# Varying a minibinder against a bacterial integron cassette protein

The target was a bacterial integron cassette protein, possibly a single domain of it, and the binder was a helical miniprotein of 90 residues.

Target sequence: MKSEKAGTTISEAKTEITNISSHGIWLFYDSKEYFLPFDQFPWFEKANIKEVLNVENPSQDHFYWPDLDVDLHLDSIKNPEKYPLISK

Starting design: SREMERYLKKLPKRPRKIFRRIIRNRRMRRYPRMLKRLLRNGEISEKEYREKVEAHIRHLRLRIESLVNDTEDPEDKELIREAFEAYLAQ

Computed backbone of the complex, before any changes:
């Protein structure tokens, strides 16, 4: 019987949605979590769970939800007042 | 534009696809149309319109520079930037 030396590699998914609440969604990226409230990111509020969970990271700090055609940069998430949302 | 597409055709498939998704995003395309309508209707001034268009361009440029930063080949970096400038010029 071979000794298993590799521990469970907990590969942190670099980008994923970790929580959906009544007030917004939580994005995990680069070992940090970011809260995206529905008041500032309204496209997620009426989306179904599969659509919200399906996020891509095409380039550093850049996120895309193909089912919603939502495109966000991390700077917009961290500083939403700096960049008025292109909603609707 | 024809000029933008000449640059994009020289890129590898992946950065080309990412570039096209940025500029073809439905909401990103709708926003400047909305601004033009607001200007036409007198709801914003010419100064406000220009300021908001410039902010919108900066918003798009964030994604373009993220793509450039993730691209290793210097020639591909330049092609991405040239394609974006061609896009803005139309």
């Amino acid at each position: 019987m071979k000794s298993e030396k590799a521990g469970t590699t907990i590969s942190e998914a670099k980008t994923e949605i970790t929580n959906i609440s009544s007030h917004g969604i939580w994005l995990f990226y680069d070992s940090k979590e970011y809260f995206l409230p529905f008041d500032q990111f309204p496209w997620f509020e009426k989306a179904n769970i599969k659509e919200v969970l399906n996020v891509e990271n095409p380039s550093q700090d850049h996120f895309y939800w193909p089912d919603l055609d939502v495109d966000l940069h991390l700077d917009s998430i961290k500083n939403p007042e700096k960049y008025p949302l292109i909603s609707k | 534009s024809r000029e933008m597409e000449r640059y994009l055709k020289k890129l590898p498939k992946r950065p080309r696809k990412i570039f096209r998704r940025i500029i073809r995003n439905r909401r990103m395309r709708r926003y400047p149309r909305m601004l033009k309508r607001l200007l036409r209707n007198g709801e914003i001034s010419e100064k406000e319109y220009r300021e908001k268009v410039e902010a919108h361009i900066r918003h798009l440029r964030l994604r373009i520079e993220s793509l450039v930063n993730d691209t290793e080949d210097p020639e591909d970096k330049e092609l991405i930037r040239e394609a974006f400038e061609a896009y803005l010029a139309q």

Every structure and outcome described here was predicted by a model, and none was measured in an experiment.

The starting design met the target with three helices. On helix 2, Arg14, Ile18, Arg21 and Ile22 lay against the target's Glu56, Pro58, His62 and Tyr64. The binder's loop residue Asn25 and the start of helix 3 gathered around target Asp69, while the rest of that helix reached target Ile86 and Lys88. Helix 4 ran from the target's Tyr83, past Asp71 and His73, to Ser59 and Gln60.

Each round mutated the running best, which at first was the starting design.

## Round 1

Binder isoleucine 18, which rested against target Pro58 from helix 2, was changed to methionine. On a quick pass, the mutation seemed to hurt predicted binding badly. The model could not place the variant reliably, perhaps because flexible methionine braced the proline ring less well than branched isoleucine. The starting design was kept.

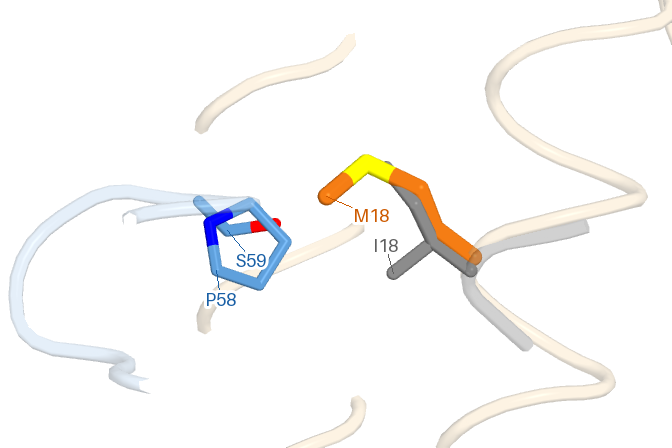
Isoleucine 18 to methionine, overlaid on the earlier pose near target Pro58 and Ser59, with the old side chain gray, the new one orange and the target's residues blue. The close-ups each come from a single predicted structure, whose polar contacts are dashed; some don't hold up in repeat predictions, and the text doesn't count them.

## Round 2

This round changed binder asparagine 25 to lysine and aspartate 70 to asparagine. Asn25 had hydrogen-bonded to the backbone and side chain of target Asp69. Binder Asp70 had touched target Ser59 and Gln60, bonding to the latter's backbone.

By the model's reckoning, the variant was a far weaker binder than the running best, and it was dropped. No dependable pose emerged. Lysine may have been too long to reproduce asparagine's bonds, but neither mutation was tested alone.

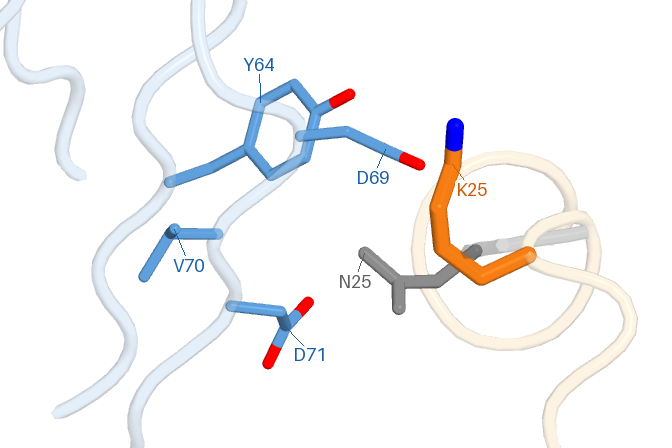
Asparagine 25 to lysine, overlaid on the earlier pose near target Tyr64, Asp69 and Asp71.

## Round 3

Binder aspartate 70, on helix 4 beside target Ser59 and Gln60, was changed to serine. With this mutation, the model suggested, the binder might well hold the target more avidly.

Serine kept the contact with Ser59 and the hydrogen bond to the Gln60 backbone, though it no longer packed against Gln60. A small, neutral side chain may have made that bond at a lower cost in shed water. The variant became the running best.

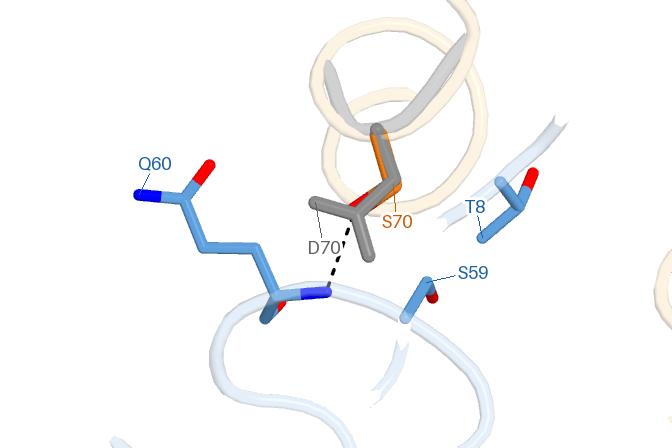
Aspartate 70 to serine, with target Thr8, Ser59 and Gln60.

## Round 4

Binder arginine 14 went to proline and asparagine 25 to glycine. They had hydrogen-bonded to the backbone of target Pro58 and to target Asp69, respectively. The pair likely made a far looser binder, as modelled, and was discarded.

The variant found no convincing placement. Proline can disrupt a helix and glycine can loosen a loop, so either might have done harm beyond the lost bonds.

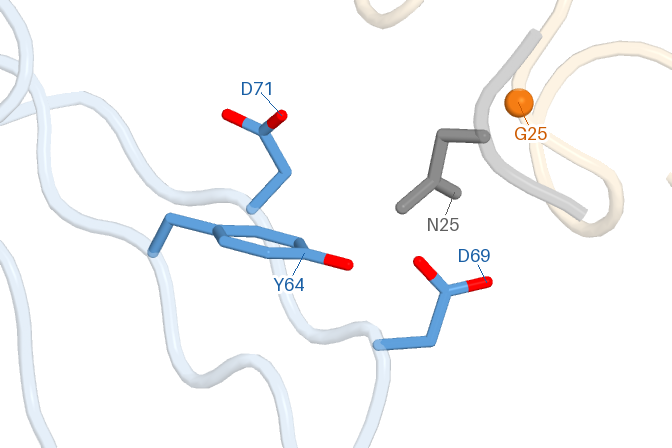
Asparagine 25 to glycine, with target Tyr64, Asp69 and Asp71.

## Round 5

The binder mutations were asparagine 69 to glutamine and glutamate 75 to tyrosine. The asparagine, on helix 4, had only grazed target Gln60, and the glutamate, on helix 5, had no lasting target contact.

Predicted engagement of the target waned sharply, leaving the pose uncertain. The old contacts did not explain so large a loss. Neither mutation was kept.

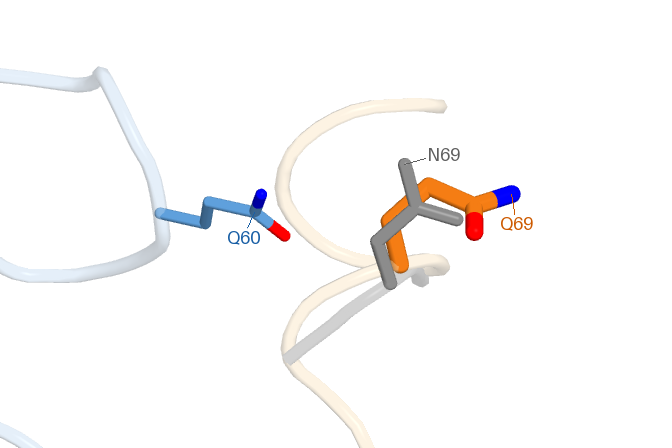
Asparagine 69 to glutamine, overlaid on the earlier pose near target Gln60.

## Round 6

Binder arginine 27 was changed to leucine and serine 66 to tyrosine. Arg27 had lain against target Trp43 and bonded to the target backbone at Leu68 and Asp69. Ser66 had bonded to the target's His73 and Gln60 backbone.

The pair appeared highly detrimental to predicted binding and was set aside. No trustworthy complex resulted. Leucine's side chain cannot donate hydrogen bonds, and tyrosine may have crowded the serine's site, so either could have been responsible.

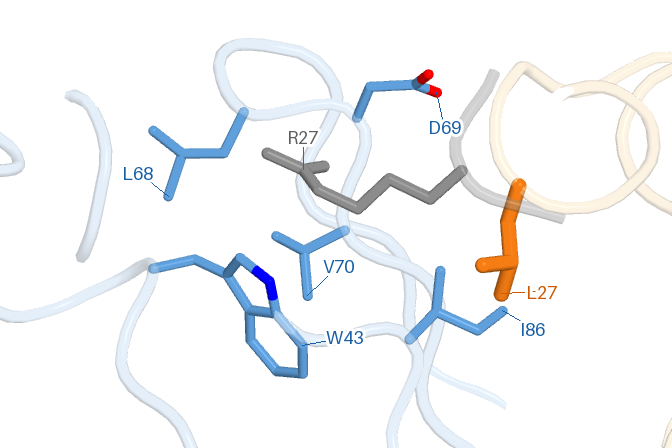
Arginine 27 to leucine, overlaid on the earlier pose near target Trp43, Leu68 and Asp69.

## Round 7

Binder isoleucine 18, next to target Pro58, went to tyrosine, and binder tyrosine 31, next to target Ile86, went to leucine. At a glance, the prediction was that binding suffered greatly.

Tyr18 still met Pro58, but binder Arg14 lost its bond to that proline's backbone, and Leu31 merely brushed target Leu85. Extra bulk may have displaced helix 2 while the smaller leucine left helix 3 poorly supported. The running best stood.

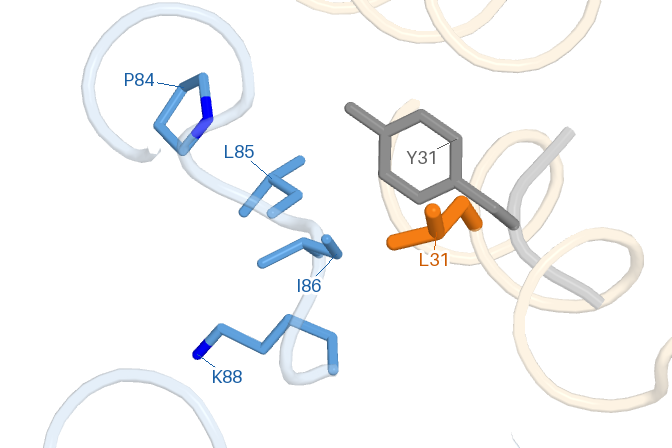
Tyrosine 31 to leucine, with target Pro84, Leu85, Ile86 and Lys88.

## Round 8

Binder glutamate 75, which had no regular partner on the target, was changed to serine. The model rated the variant a much weaker binder than the running best and could not settle on a pose.

Contacts offered no explanation. Since both variants that replaced this glutamate fared poorly, it may have supported the binder's own fold or charge balance. It was retained.

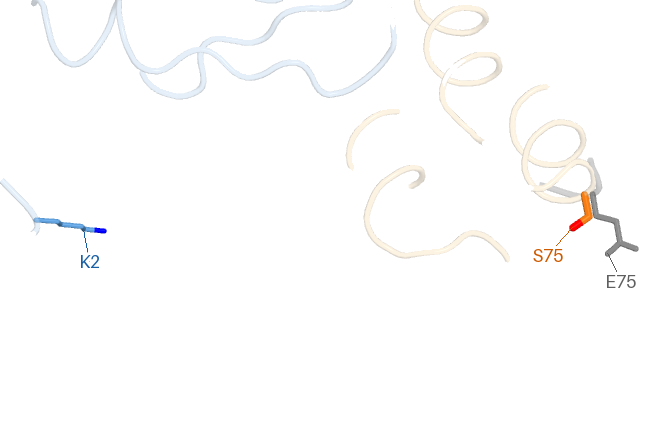
Glutamate 75 to serine, with target Lys2.

## Round 9

Binder aspartate 73, a loop residue without a persistent target contact, went to alanine. With this mutation, the binder was expected to hold the target far less avidly, and its placement became unclear.

The interface again gave no reason. Aspartates often cap the start of a helix, and this one possibly steadied helix 5. The mutation was dropped.

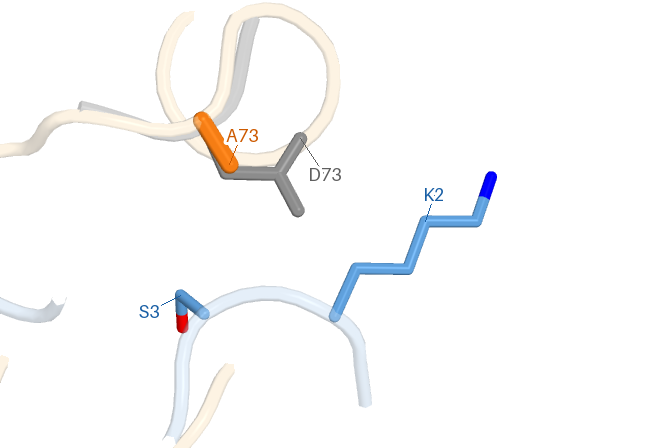
Aspartate 73 to alanine, overlaid on the earlier pose near target Lys2 and Ser3.

## Round 10

Binder arginine 21 was changed to isoleucine and arginine 27 to methionine. Arg21 had formed a salt bridge with target Glu56 and leaned on target Tyr64. Arg27 had held the target's Trp43 and the backbone of Leu68 and Asp69.

The mutations likely left the binder far looser, by prediction, and were not carried forward. No reliable pose remained. Hydrophobic replacements presumably could not supply the arginines' polar bonds, though the two effects were not separated.

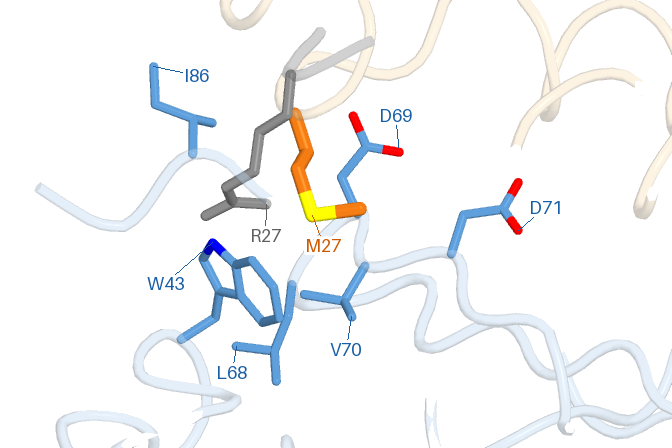
Arginine 27 to methionine, with target Trp43, Leu68, Asp69 and Ile86.

## Round 11

On binder helix 4, arginine 58 went to alanine and arginine 63 to proline. Arg58 had no stable target contact. Arg63 had touched target His62 and made both a salt bridge and a backbone hydrogen bond with target Asp71.

Computed engagement of the target intensified greatly, and the variant became the running best. Ala58 lightly touched target Tyr83, while Pro63 kept only the His62 contact. These contacts did not explain the gain, especially as proline usually strains a helix. Removing two long, charged side chains may have eased crowding or repulsion in an arginine-rich binder, but neither mutation could be credited alone.

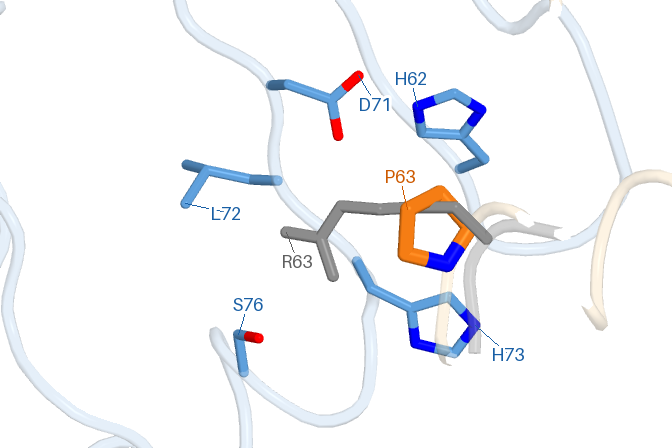
Arginine 63 to proline, with target His62, Asp71, Leu72 and His73.

## Round 12

Binder arginine 21, partnered with target Glu56 and Tyr64, went to lysine. Binder leucine 62, nestled against target His73, Asp75 and Tyr83, went to serine. The combination appeared very harmful to modelled binding and was rejected.

The variant had no well-defined pose. Lysine preserved the charge but not arginine's flat bonding group, and serine gave up a hydrophobic surface. Either loss might have mattered.

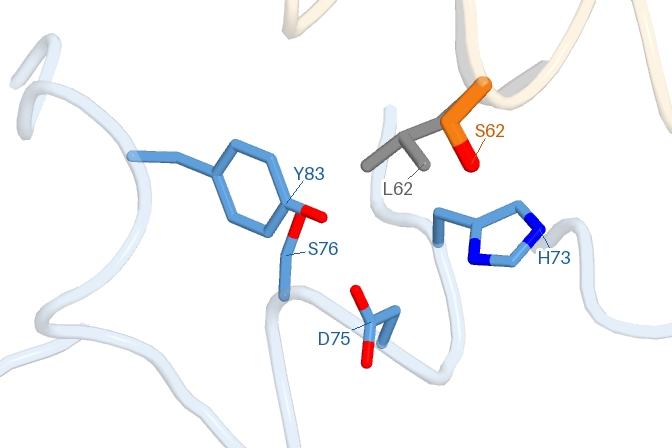
Leucine 62 to serine, overlaid on the earlier pose near target His73, Asp75 and Tyr83.

## Round 13

Binder histidine 56, which just reached target Pro84 from helix 4, was changed to methionine. In brief, this seemed to hurt predicted binding severely.

Met56 packed against target Ile86, and binder Arg21 moved its salt bridge from target Glu56 to Asp71. The added hydrophobic contact may have shifted the binder's seating, but the cause of the loss was unclear. Histidine stayed.

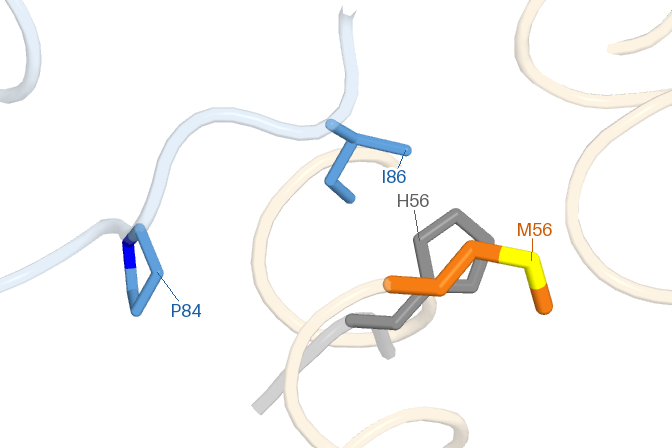
Histidine 56 to methionine, with target Pro84 and Ile86.

## Round 14

Binder histidine 59, which hydrogen-bonded to target Ser76 and lay against target Tyr83, went to tyrosine. By the model's estimate, this was a weaker binder than the running best.

Tyr59 touched the target's Tyr83 and Ile86 and bonded to its Asp71 backbone, but the Ser76 bond was gone. The longer ring probably fitted this partly polar site less well. It was not adopted.

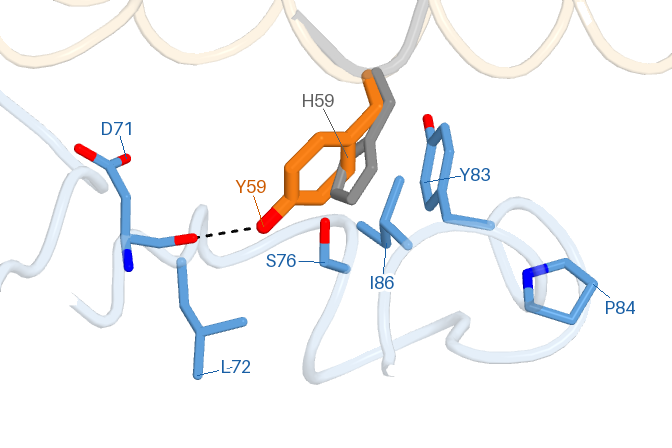
Histidine 59 to tyrosine, with target Asp71, Ser76, Tyr83 and Ile86.

## Round 15

This round changed binder arginine 21 to lysine and alanine 55 to threonine. Arg21 had engaged target Glu56 and Tyr64, and Ala55 had sat against target Pro84. With both mutations, the binder was predicted to bind much less avidly, and neither was kept.

The model found no secure placement. Branched threonine may have crowded Pro84. Lysine 21 was also suspect, as it recurred from round 12, but it was never tested alone.

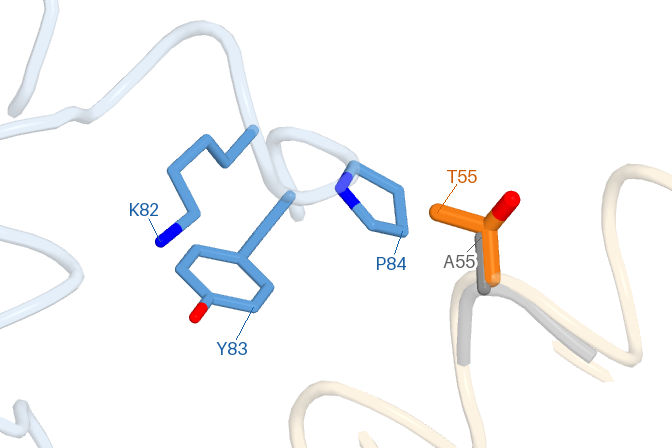
Alanine 55 to threonine, overlaid on the earlier pose near target Lys82, Tyr83 and Pro84.

## Round 16

Binder arginine 26, on helix 3, went to tyrosine. It had bonded to the backbone of target Leu68 and held target Asp69 through packing, a salt bridge and a hydrogen bond from its own backbone.

In the model, tyrosine likely made the binder far looser, with no credible pose. A neutral ring could not replace the salt bridge, which suggested that this acidic loop favored a positive partner. Arginine remained.

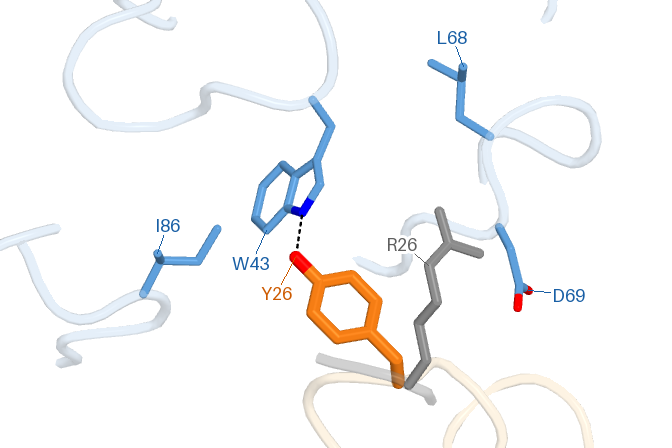
Arginine 26 to tyrosine, with target Trp43, Leu68 and Asp69.

## Round 17

Binder proline 63 went to phenylalanine, and serine 70 went back to aspartate. Pro63 had touched only target His62, while Ser70 had met the target's Ser59 and Gln60 backbone. Predicted engagement intensified, and the variant became the running best.

Phe63 spread across target His62, Asp71, Leu72 and His73, and Asp70 regained its packing against Gln60. Binder Arg21 traded its salt bridge with target Glu56 for one with Asp71, and binder Asn25 moved a hydrogen bond there from target Asp69. Binder Arg30 gained packing against target Lys88, while binder Ala55 lost its packing against target Pro84.

The ring plausibly filled space that proline had left open and suited the helix better. Aspartate had been the poorer choice in round 3, which pointed toward phenylalanine without isolating its effect.

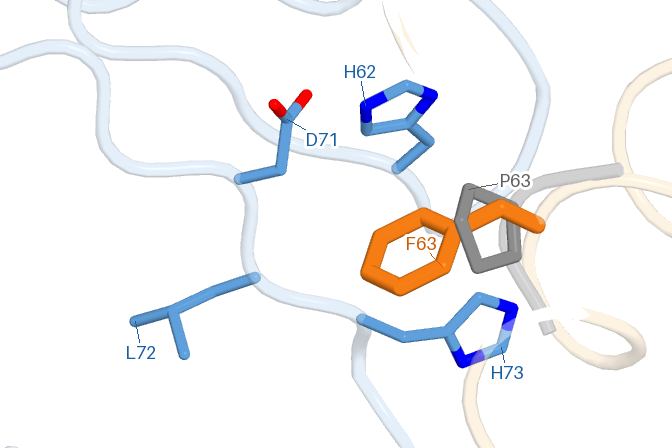
Proline 63 to phenylalanine, with target His62, Asp71, Leu72 and His73.

## Round 18

Binder arginine 30 was changed to glutamate and histidine 59 to glutamine. Arg30 had lain along target Lys88 and bonded to its backbone. His59 had touched the target's Tyr83 and bonded to its Ser76 and Pro84 backbone.

The pair appeared roughly inconsequential for predicted binding. Glu30 made no consistent target contact, and Gln59 kept only Tyr83. Binder Arg26 gave up its salt bridge with target Asp69 and bonded to the Lys88 backbone, perhaps compensating for Arg30. That salt bridge was therefore probably not the whole explanation for round 16. The running best was unchanged.

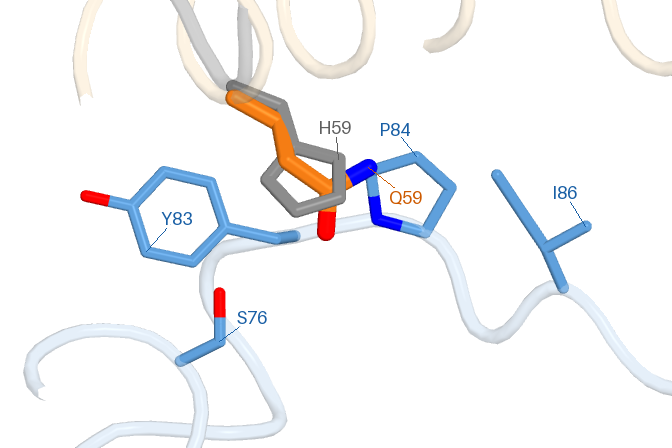
Histidine 59 to glutamine, with target Ser76, Tyr83, Pro84 and Ile86.

## What this target wants from a binder

The best design overall came from round 17. It differed from the start only by arginine 58 to alanine and arginine 63 to phenylalanine, yet it was predicted to bind far better, with a confidently modelled interface.

Final design: SREMERYLKKLPKRPRKIFRRIIRNRRMRRYPRMLKRLLRNGEISEKEYREKVEAHIAHLRLFIESLVNDTEDPEDKELIREAFEAYLAQ

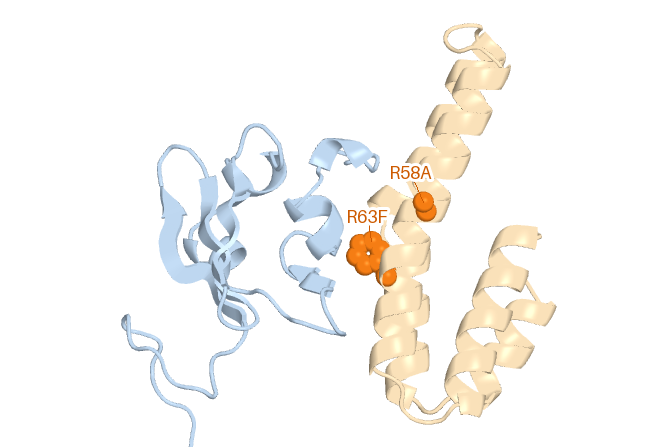
The final complex, with the target pale blue, the binder pale orange and the side chains that differ from the start as orange spheres.

On binder helix 4, the predictions favored hydrophobic packing around target His73, supplied by leucine at 62 and phenylalanine at 63, together with a small residue at 58. Binder position 59 suited histidine, tolerated glutamine in a paired change and did worse with tyrosine. Short hydrogen-bonding side chains at 66 and 70 met the backbone of target Gln60, with serine preferred at 70 in the only direct comparison.

Facing the target's acidic Asp69 and Asp71, the predictions favored keeping binder Arg21, Asn25, Arg26 and Arg27 as hydrogen-bond donors, although only Arg26 was tested alone. At the flanks, they favored branched Ile18 against target Pro58 and, less certainly, aromatic Tyr31 against target Ile86.

The predictions argued against trading those polar anchors for hydrophobic residues, against methionine at binder position 56, and against removing binder Asp73 or Glu75, which seemed to matter even without lasting contact with the target.